# Editing a minibinder against FliJ

The target is the flagellar protein FliJ from Novosphingobium sp.: MSPERRKLARLQRLARIREVARHQAATRAAEAEDVFARVVALDGQTNALARRYEARGQCRDAHSLRQLDAFVSGLRAMSSETARQIESARSDADARQADLASAERRKTVVEDRARDVHRMLERRPGRTASVGARRSGTVLD

The starting design is a 66-residue minibinder: EDEVARRLLKILEFLIKQFRELMRDFSKSPPGDKDDPREILADLKDFLKDVDDLEERIEKRDRKRQ

The predicted pose of the binder on its target:
Amino acid sequence: MSPERRKLARLQRLARIREVARHQAATRAAEAEDVFARVVALDGQTNALARRYEARGQCRDAHSLRQLDAFVSGLRAMSSETARQIESARSDADARQADLASAERRKTVVEDRARDVHRMLERRPGRTASVGARRSGTVLD
Amino acid sequence: EDEVARRLLKILEFLIKQFRELMRDFSKSPPGDKDDPREILADLKDFLKDVDDLEERIEKRDRKRQ
């Protein structure tokens, strides 16, 4: 086996390894985006409930007003926590997207090198064989 | 250990407790315009489900980083 064919075999094996890494990075990126979307949805639900019960100002006595205020304060605490988690989840999703982009670039580099080596091997044998075949094996002419 | 889901669950437990006390007070008087206690309870059940789902997704995300 020629040195060039051994190099091609190594590059093709490396490309398959890099595809596994790219797929794993893509899975992690998708999971991070899903967490982000879910925290955003939870924050929206929290704020919608808070607006709903803040507009309810017609309680009949001071005890009911205190209980409503405690409930709204709990919703505001939830909103504050979900807002913090949105920022954390966005940062994580951005990092996983950057990891995916890096894995994609690493795979592309190896694939391009393998294609270049394959083209060199195809041109060499094909040019020599084609020239010889034309001179000795042209039947239609 | 998942601190995010634990904090959200603690806040949700507090909300459920405060809602239960509100329901006791509402049983002494009619609700306002469209303040149906069943609708409030349904919203809190949806929150609990969504927090549980979020906890599972965070655990899945974090497991793959180890």
């Amino acid at each position: 086996m020629s040195p060039e064919r051994r190099k091609l075999a190594r590059l093709q094996r490396l490309a398959r390894i890099r595809e596994v890494a790219r797929h794993q990075a893509a899975t992690r990126a998708a999971e991070a985006e899903d967490v982000f979307a879910r925290v955003v949805a939870l924050d929206g639900q929290t704020n919608a409930l808070a607006r709903r019960y803040e507009a309810r100002g017609q309680c009949r006595d001071a005890h009911s007003l205190r209980q409503l205020d405690a409930f709204v304060s709990g919703l505001r605490a939830m909103s504050s926590e979900t807002a913090r988690q949105i920022e954390s989840a966005r940062s994580d999703a951005d990092a996983r997207q950057a990891d995916l982009a890096s894995a994609e670039r690493r795979k592309t580099v190896v694939e391009d090198r393998a294609r270049d080596v394959h083209r060199m091997l195809e041109r060499r044998p094909g040019r020599t064989a084609s020239v010889g075949a034309r001179r000795s094996g042209t039947v239609l002419d | 250990e998942d601190e995010v889901a634990r904090r959200l669950l603690k806040i949700l437990e507090f909300l459920i407790k405060q809602f239960r006390e509100l329901m006791r007070d509402f049983s002494k008087s009619p609700p306002g315009d469209k303040d149906d206690p069943r609708e409030i309870l349904a919203d809190l059940k949806d929150f609990l489900k969504d927090v549980d789902d979020l906890e599972e997704r965070i655990e899945k995300r974090d497991r793959k980083r180890q």

The binder lays two helices against a helical stretch of FliJ. The middle of the site is largely hydrophobic, built from the target's Leu42, Leu49, Phe71, Leu75 and Met78. Around it lie charged target residues, including Arg38, Arg52, Glu81 and Asp92. All structures and binding effects described here are computed, and none has been measured.

1. The binder's Glu39 forms a salt bridge with target Arg52, and its Ile40 rests on target Tyr53. Is changing both to Arg predicted to be favourable or unfavourable for binding? Unfavourable. The variant has no reliable pose, so its contacts are unknown. Added positive charge near target Arg52 is a plausible cause, as is the loss of a hydrophobic side chain.

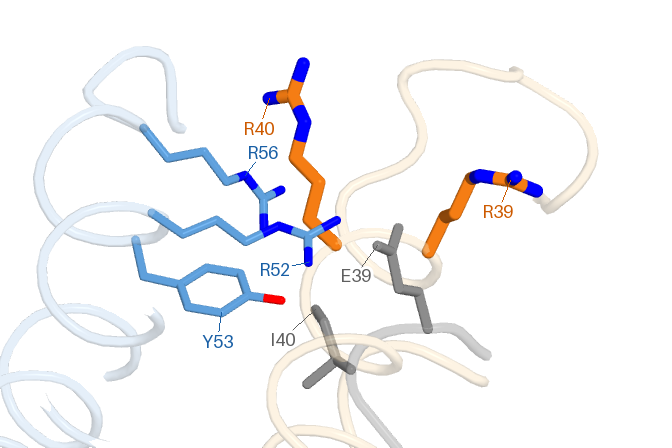
Glu39 to Arg and Ile40 to Arg, laid onto the earlier pose, with old side chains in gray, new ones in orange and target Arg52, Tyr53 and Arg56 in blue. Throughout, dashed lines are the polar contacts of just the one model drawn; a bond that most other predictions lack is treated as absent in the text.

2. The binder's Phe47 sits among target Leu42, Gln45, Thr46, Leu49 and Leu75. Does the Phe47 to Leu variant retain less predicted affinity than the running best? No, it holds more, and becomes the running best. Leu47 touches target Gln45, Leu49 and Met78, and binder Ile40 now reaches target Phe71. A smaller side chain may let the helices settle together more comfortably.

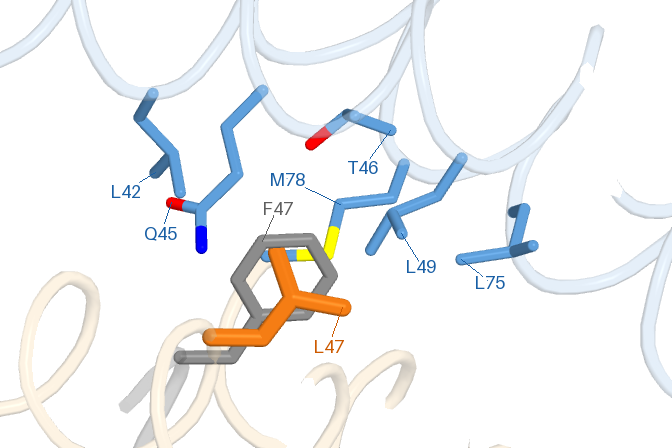
Phe47 to Leu, with target Leu42, Gln45, Thr46, Leu49, Leu75 and Met78.

3. The binder's Ile40 contacts target Tyr53 and Phe71, while its Arg57 pairs with target Asp34, close to Arg38. With Ile40 to Tyr and Arg57 to His, is the binder predicted to be stronger? No, much weaker. Neither new residue keeps a steady contact, the pose shifts, and binder Arg7 loses its salt bridge to target Glu81. Tyr may be too bulky for position 40, though His57 could share the blame.

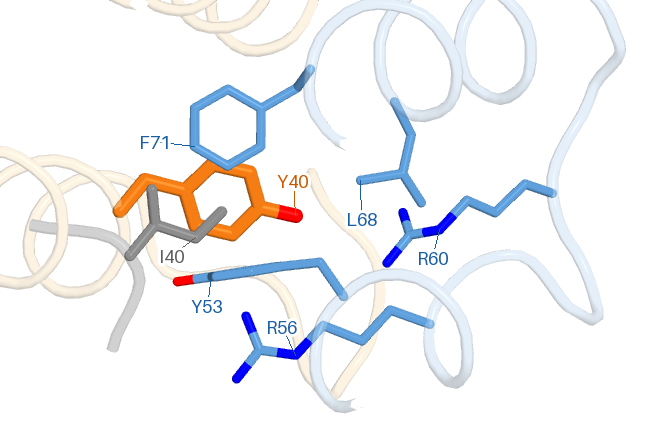
Ile40 to Tyr, with target Tyr53, Arg56, Leu68 and Phe71.

4. The binder's Val4 touches target Gln85, and its Asp36 pairs with target Arg56. How do Val4 to Leu and Asp36 to Leu affect computed affinity? Affinity increases, and both edits are carried forward. Leu4 reaches target Glu81 as well as Gln85. Leu36 lies against target Tyr53, while binder Asp33 takes over the bridge to Arg56. The design seems to gain packing without giving up a charge pair, though either edit could be responsible.

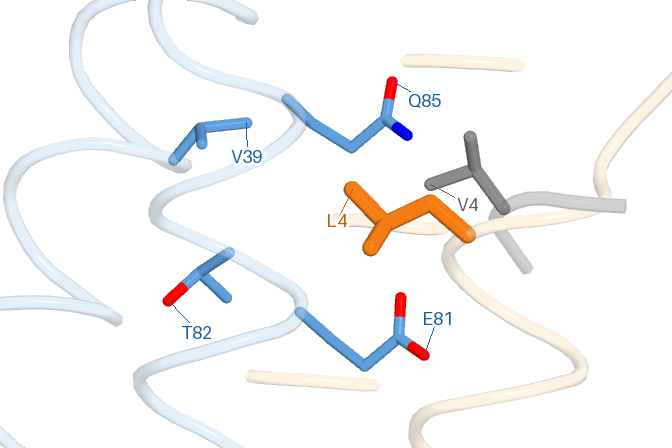
Val4 to Leu, with target Val39, Glu81, Thr82 and Gln85.

5. The binder's Asp46 grazes target Gln45, and its Asp53 forms a salt bridge with target Arg38. In the model, do Asp46 to Asn and Asp53 to Tyr tighten or loosen the complex? They loosen it. Asn46 is just as peripheral, and Tyr53 leans on Arg38 with no charge to offer it. Removing two acids from a binder that faces several arginines may be the cost.

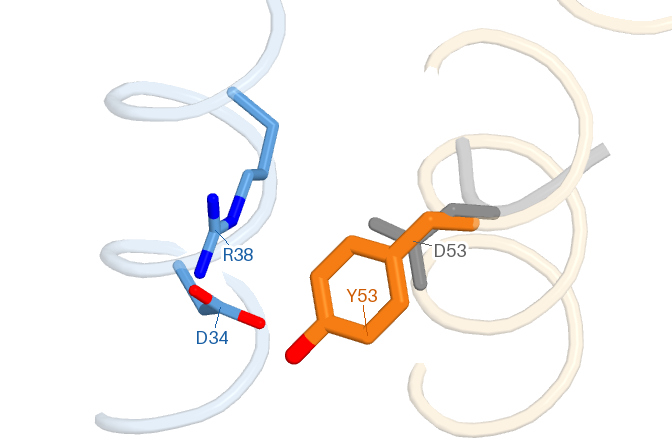
Asp53 to Tyr, with target Asp34 and Arg38.

6. The binder's Ile11 lies on target Ala77 and Met78, and its Asp25 hydrogen-bonds to target His63 and Gln67. What do Ile11 to His and Asp25 to Val do for predicted binding? They improve it, and both join the running best. His11 keeps the old contacts and adds target Glu81, while Val25 nestles against target His63 and Ser64. A polar ring may suit the border between Met78 and Glu81, and Val is easier to bury than Asp, but their contributions cannot be separated.

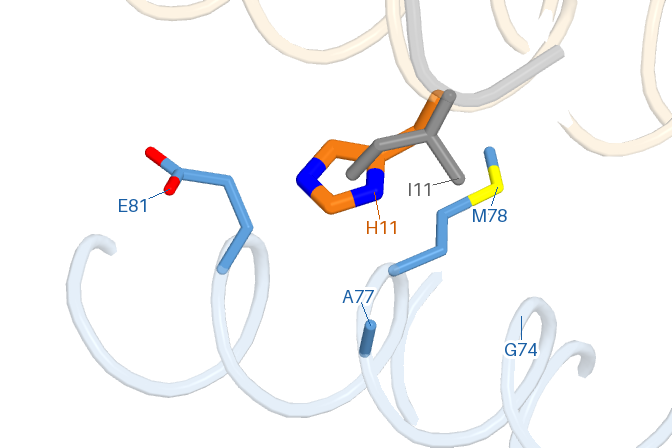
Ile11 to His, with target Gly74, Ala77, Met78 and Glu81.

7. The binder's Leu47 touches target Gln45 and Leu49, while its Arg63 has no lasting partner. Are Leu47 to Met and Arg63 to Phe favourable in the model? No, unfavourable. Met47 contacts target Leu49, Leu75 and Met78, and Phe63 stays off the target. These contacts do not explain the decline. Met's flexibility or an exposed Phe might.

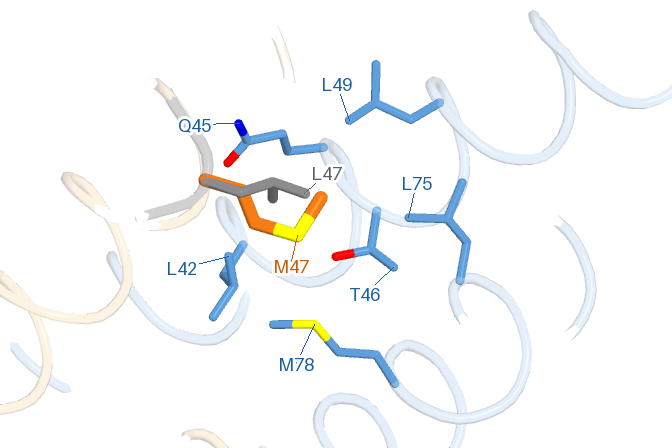
Leu47 to Met, with target Leu42, Gln45, Thr46, Leu49, Leu75 and Met78.

8. The binder's Glu3 makes no steady contact, and its Asp50 hydrogen-bonds to target Gln45. Do Glu3 to Ser and Asp50 to Thr leave less predicted affinity? No, about the same, so the running best stands. Ser3 also stays clear of the target. Thr50 preserves the hydrogen bond and touches target Leu42, suggesting that a hydroxyl can do the acid's job.

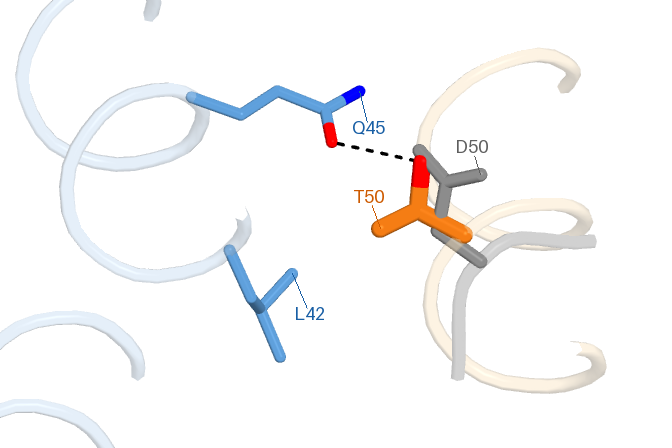
Asp50 to Thr, with target Leu42 and Gln45.

9. Next to the binder's Asp50, the partner of target Gln45, its Val51 sits on target Leu42. Do Asp50 to Ile and Val51 to Tyr make a stronger binder in the model? No, a far weaker one. Ile50 only brushes Gln45, Tyr51 finds no stable contact, and the binder shifts, breaking its Arg7 bridge to target Glu81. Ile cannot supply the side-chain hydrogen bond, and Tyr probably overfills the space that Val occupied.

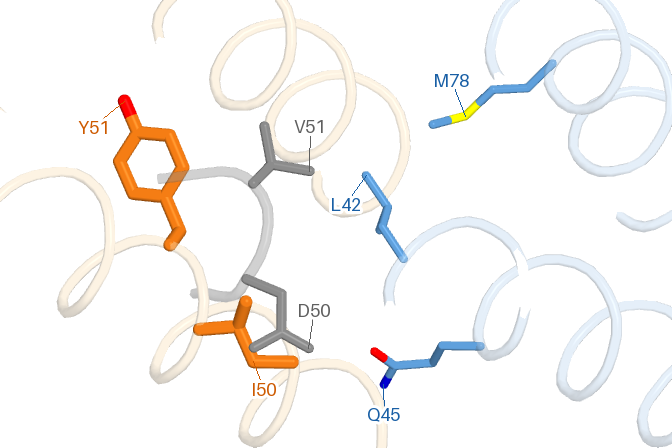
Asp50 to Ile and Val51 to Tyr, with target Leu42, Gln45 and Met78.

10. The binder's Leu8 touches target Leu42 and Met78, and its Leu12 also meets Met78. What is the predicted effect of Leu8 to His and Leu12 to Ile? Affinity decreases. Ile12 still touches Met78, but His8 trades its hydrophobic contacts for a hydrogen bond to target Thr82. That looks a poor exchange in so greasy a patch, although Ile12 may contribute too.

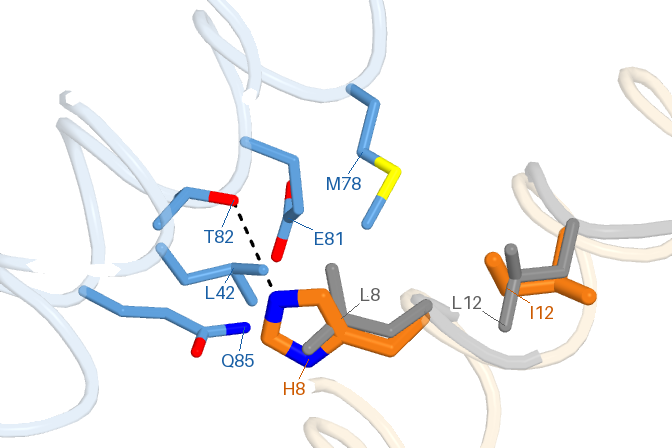
Leu8 to His and Leu12 to Ile, with target Leu42, Met78, Glu81, Thr82 and Gln85.

11. The binder's Ser29 hydrogen-bonds to target Asp61, and its Arg57 pairs with target Asp34 beside the like-charged Arg38. Do Ser29 to Gln and Arg57 to Asp tighten or loosen the modelled complex? Neither, and they are not kept. Gln29 rests against Asp61, and Asp57 pairs with Arg38. With both an acid and a base within reach, position 57 apparently accepts either charge.

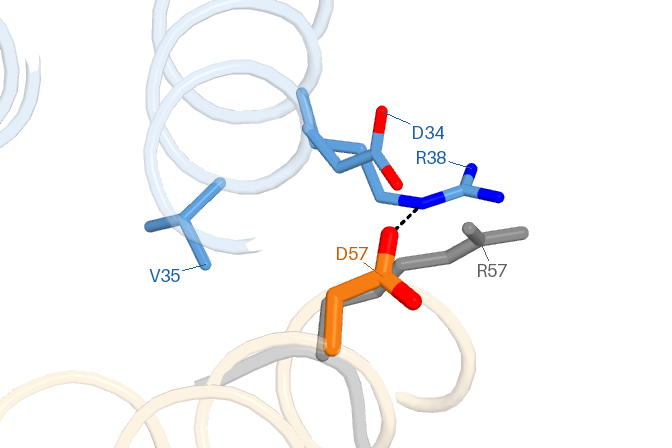
Arg57 to Asp, with target Asp34, Val35 and Arg38.

12. The binder's Asp50 bonds to target Gln45, while its Arg61 lies along target Glu31, Ala32 and Val35 and pairs with Asp92. Do Asp50 to Thr and Arg61 to Ile matter for predicted binding? Not appreciably. Thr50 again keeps its hydrogen bond, and Ile61 touches only Glu31. The lost salt bridge may be too exposed to solvent to be worth much.

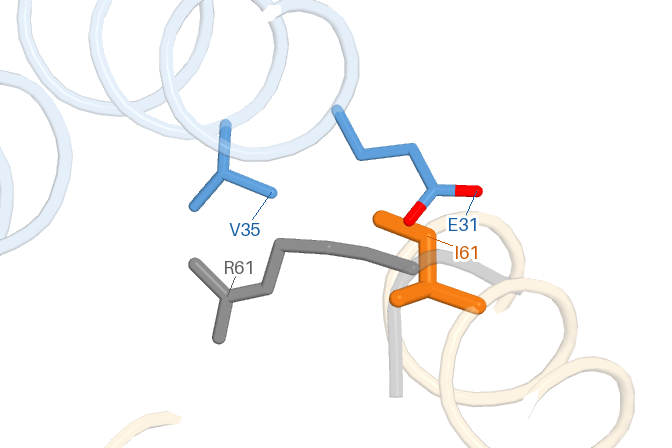
Arg61 to Ile, with the old binder laid onto the new pose beside target Glu31 and Val35.

13. The binder's Glu1 has no steady partner, and its Asp35 just skims target Arg56. Are Glu1 to Gln and Asp35 to Ser computed to be favourable or unfavourable? Neither; they look neutral. Both new residues remain on the sidelines, which probably explains why these charges can go.

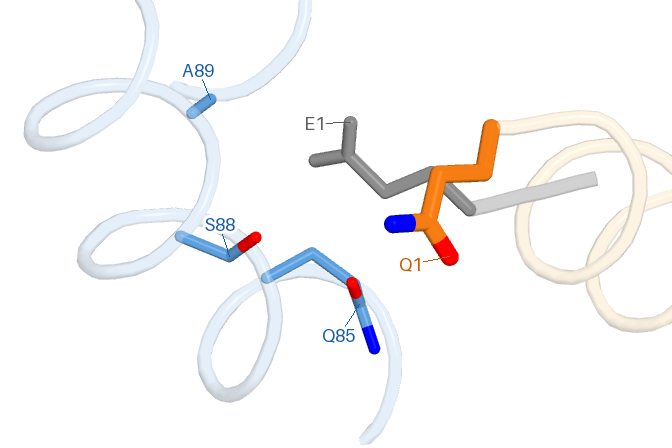
Glu1 to Gln, with target Gln85, Ser88 and Ala89.

14. The binder's Leu4 touches target Gln85. Its Asp43 contacts target Leu49, hydrogen-bonds to Tyr53 and pairs with Arg52. With Leu4 to Ile and Asp43 to Asn, does the variant retain less predicted affinity? Yes, it retains less. Ile4 still meets Gln85, and Asn43 keeps the hydrogen bond but loses the salt bridge. Since Asn is close to Asp in shape, the missing charge is the likeliest cause, though it is not tested alone.

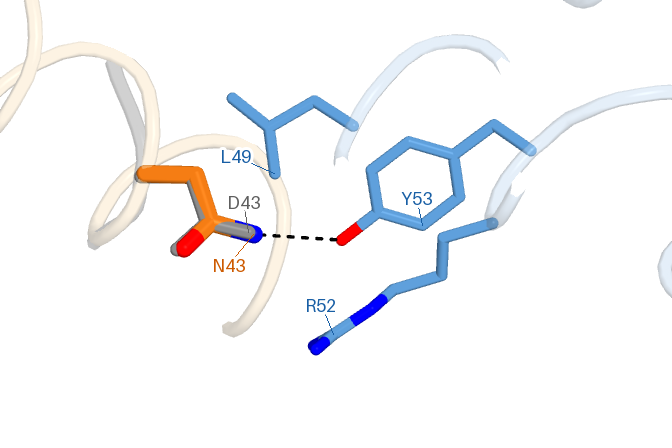
Asp43 to Asn, with target Leu49, Arg52 and Tyr53.

15. The binder's Arg65 pairs with target Asp92 but also sits near target Arg96. Is the Arg65 to Tyr variant predicted to bind more strongly? No, it is about equivalent. Tyr65 instead touches target Arg28 and hydrogen-bonds to Glu31. The binder's tail seems able to swap one modest interaction for another.

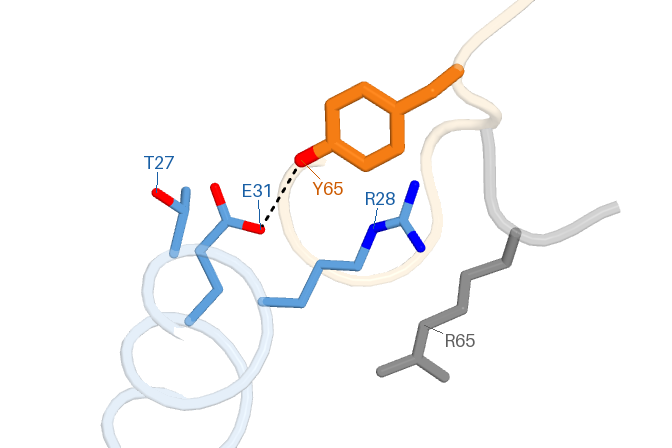
Arg65 to Tyr, with the old binder laid onto the new pose beside target Thr27, Arg28 and Glu31.

16. The binder's Glu21 lies against target Gln67, and its Leu47 against target Gln45 and Leu49. How do Glu21 to Met and Leu47 to Ile affect modelled affinity? There is no discernible effect. Met21 keeps the Gln67 contact, and Ile47 touches target Leu49 and Met78. Alongside the Phe and Met results, this suggests that position 47 prefers a compact, branched hydrophobic side chain.

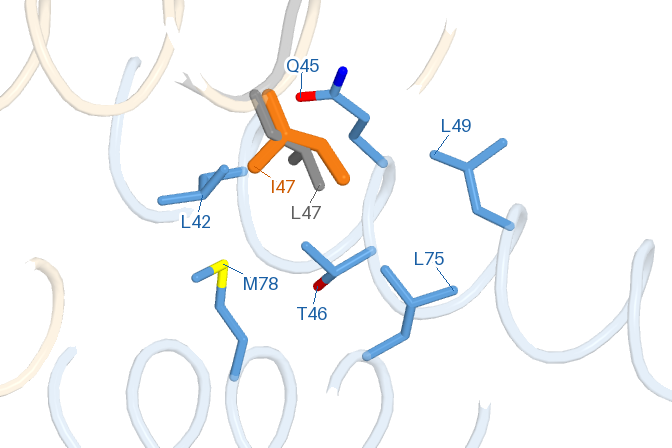
Leu47 to Ile, with target Leu42, Gln45, Thr46, Leu49, Leu75 and Met78.

17. The binder's Ser29 hydrogen-bonds to Asp61 in a target loop. Does Ser29 to Tyr tighten or loosen the modelled complex? Neither; it holds about as before. Tyr29 spreads over target Asp61 and His63 and makes a backbone hydrogen bond with Ser64, while binder Leu44 loses target Phe71. Gains at the rim may be offset in the middle.

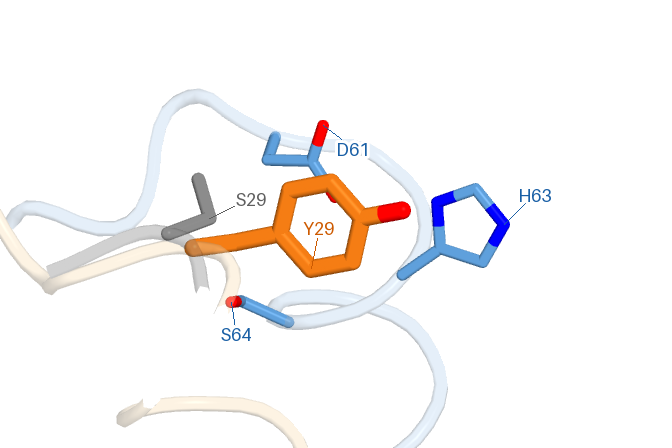
Ser29 to Tyr, with target Asp61, His63 and Ser64.

18. The binder's Asp50 still bonds to target Gln45. What does Asp50 to Thr, on its own, do for predicted binding? Essentially nothing. Thr50 keeps that bond and adds target Leu42, supporting the idea that this position can do without a charge.

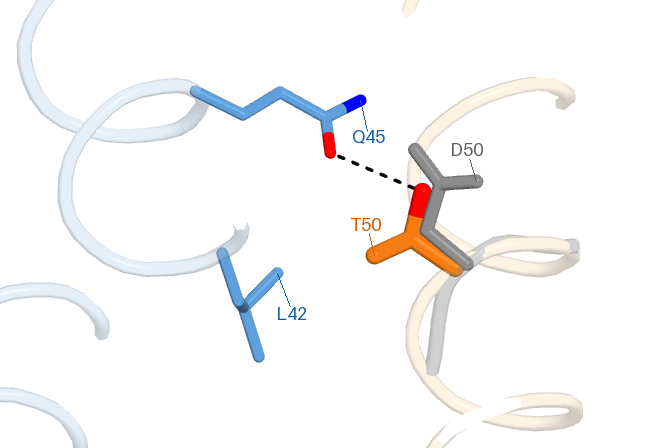
Asp50 to Thr, with target Leu42 and Gln45.

19. The binder's Lys60 rests against target Glu31. Is Lys60 to Ser favourable or unfavourable in the model? It looks neutral. Ser60 hardly reaches Glu31, but binder Lys64 forms a salt bridge with it, perhaps making up the difference.

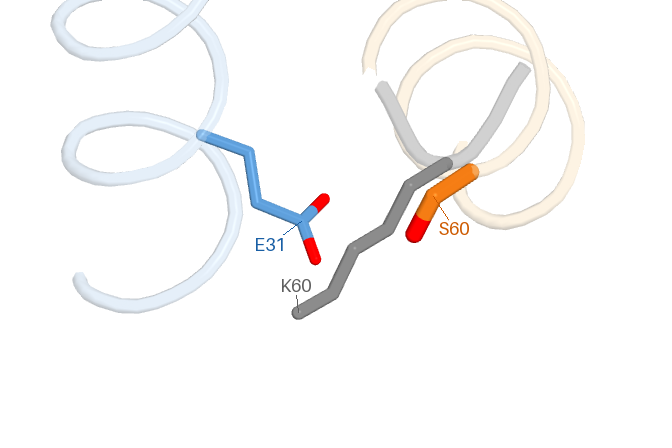
Lys60 to Ser, with target Glu31.

The best design overall is the one from trial 6, carrying Val4 to Leu, Ile11 to His, Asp25 to Val, Asp36 to Leu and Phe47 to Leu. It is predicted to bind far better than the start, with a confidently modelled interface.

Its sequence is: EDELARRLLKHLEFLIKQFRELMRVFSKSPPGDKDLPREILADLKDLLKDVDDLEERIEKRDRKRQ

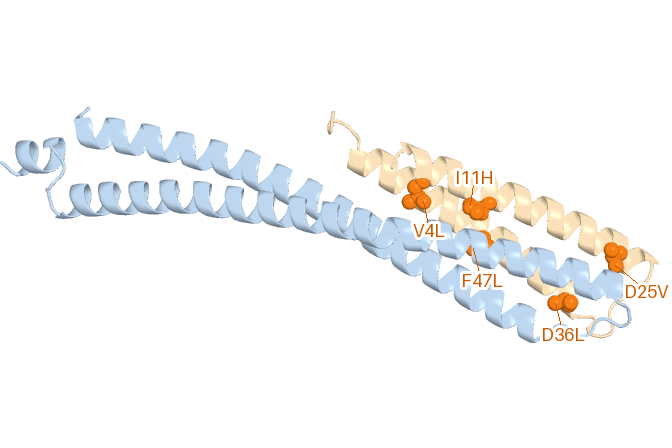
The final complex, with the target in pale blue, the binder in pale orange and the changed side chains as orange spheres.

The predictions favor a closely fitted hydrophobic centre. Binder Leu8, Leu12, Leu15, Ile40, Leu44 and Val51 cover target Leu42, Tyr53, Phe71, Leu75 and Met78. At binder position 47, Leu does better than Phe, and Ile appears tolerable. Toward the edges, the favoured edits come in pairs: Leu4 with Leu36, and His11 with Val25.

Among polar contacts, the predictions favor keeping the binder's acids Glu39 and Asp43 facing target Arg52, and a small hydrogen-bonding residue, Asp or Thr, at position 50 facing target Gln45. Binder positions 29, 57, 60, 61 and 65 accept quite different side chains with little predicted change.

The edits to avoid, each seen only alongside another, are Arg at binder positions 39 and 40, Tyr at 40 or 51, His at 8, and loss of the acid at 43 or 53. Extra contacts alone are no guarantee of better predicted binding to this target.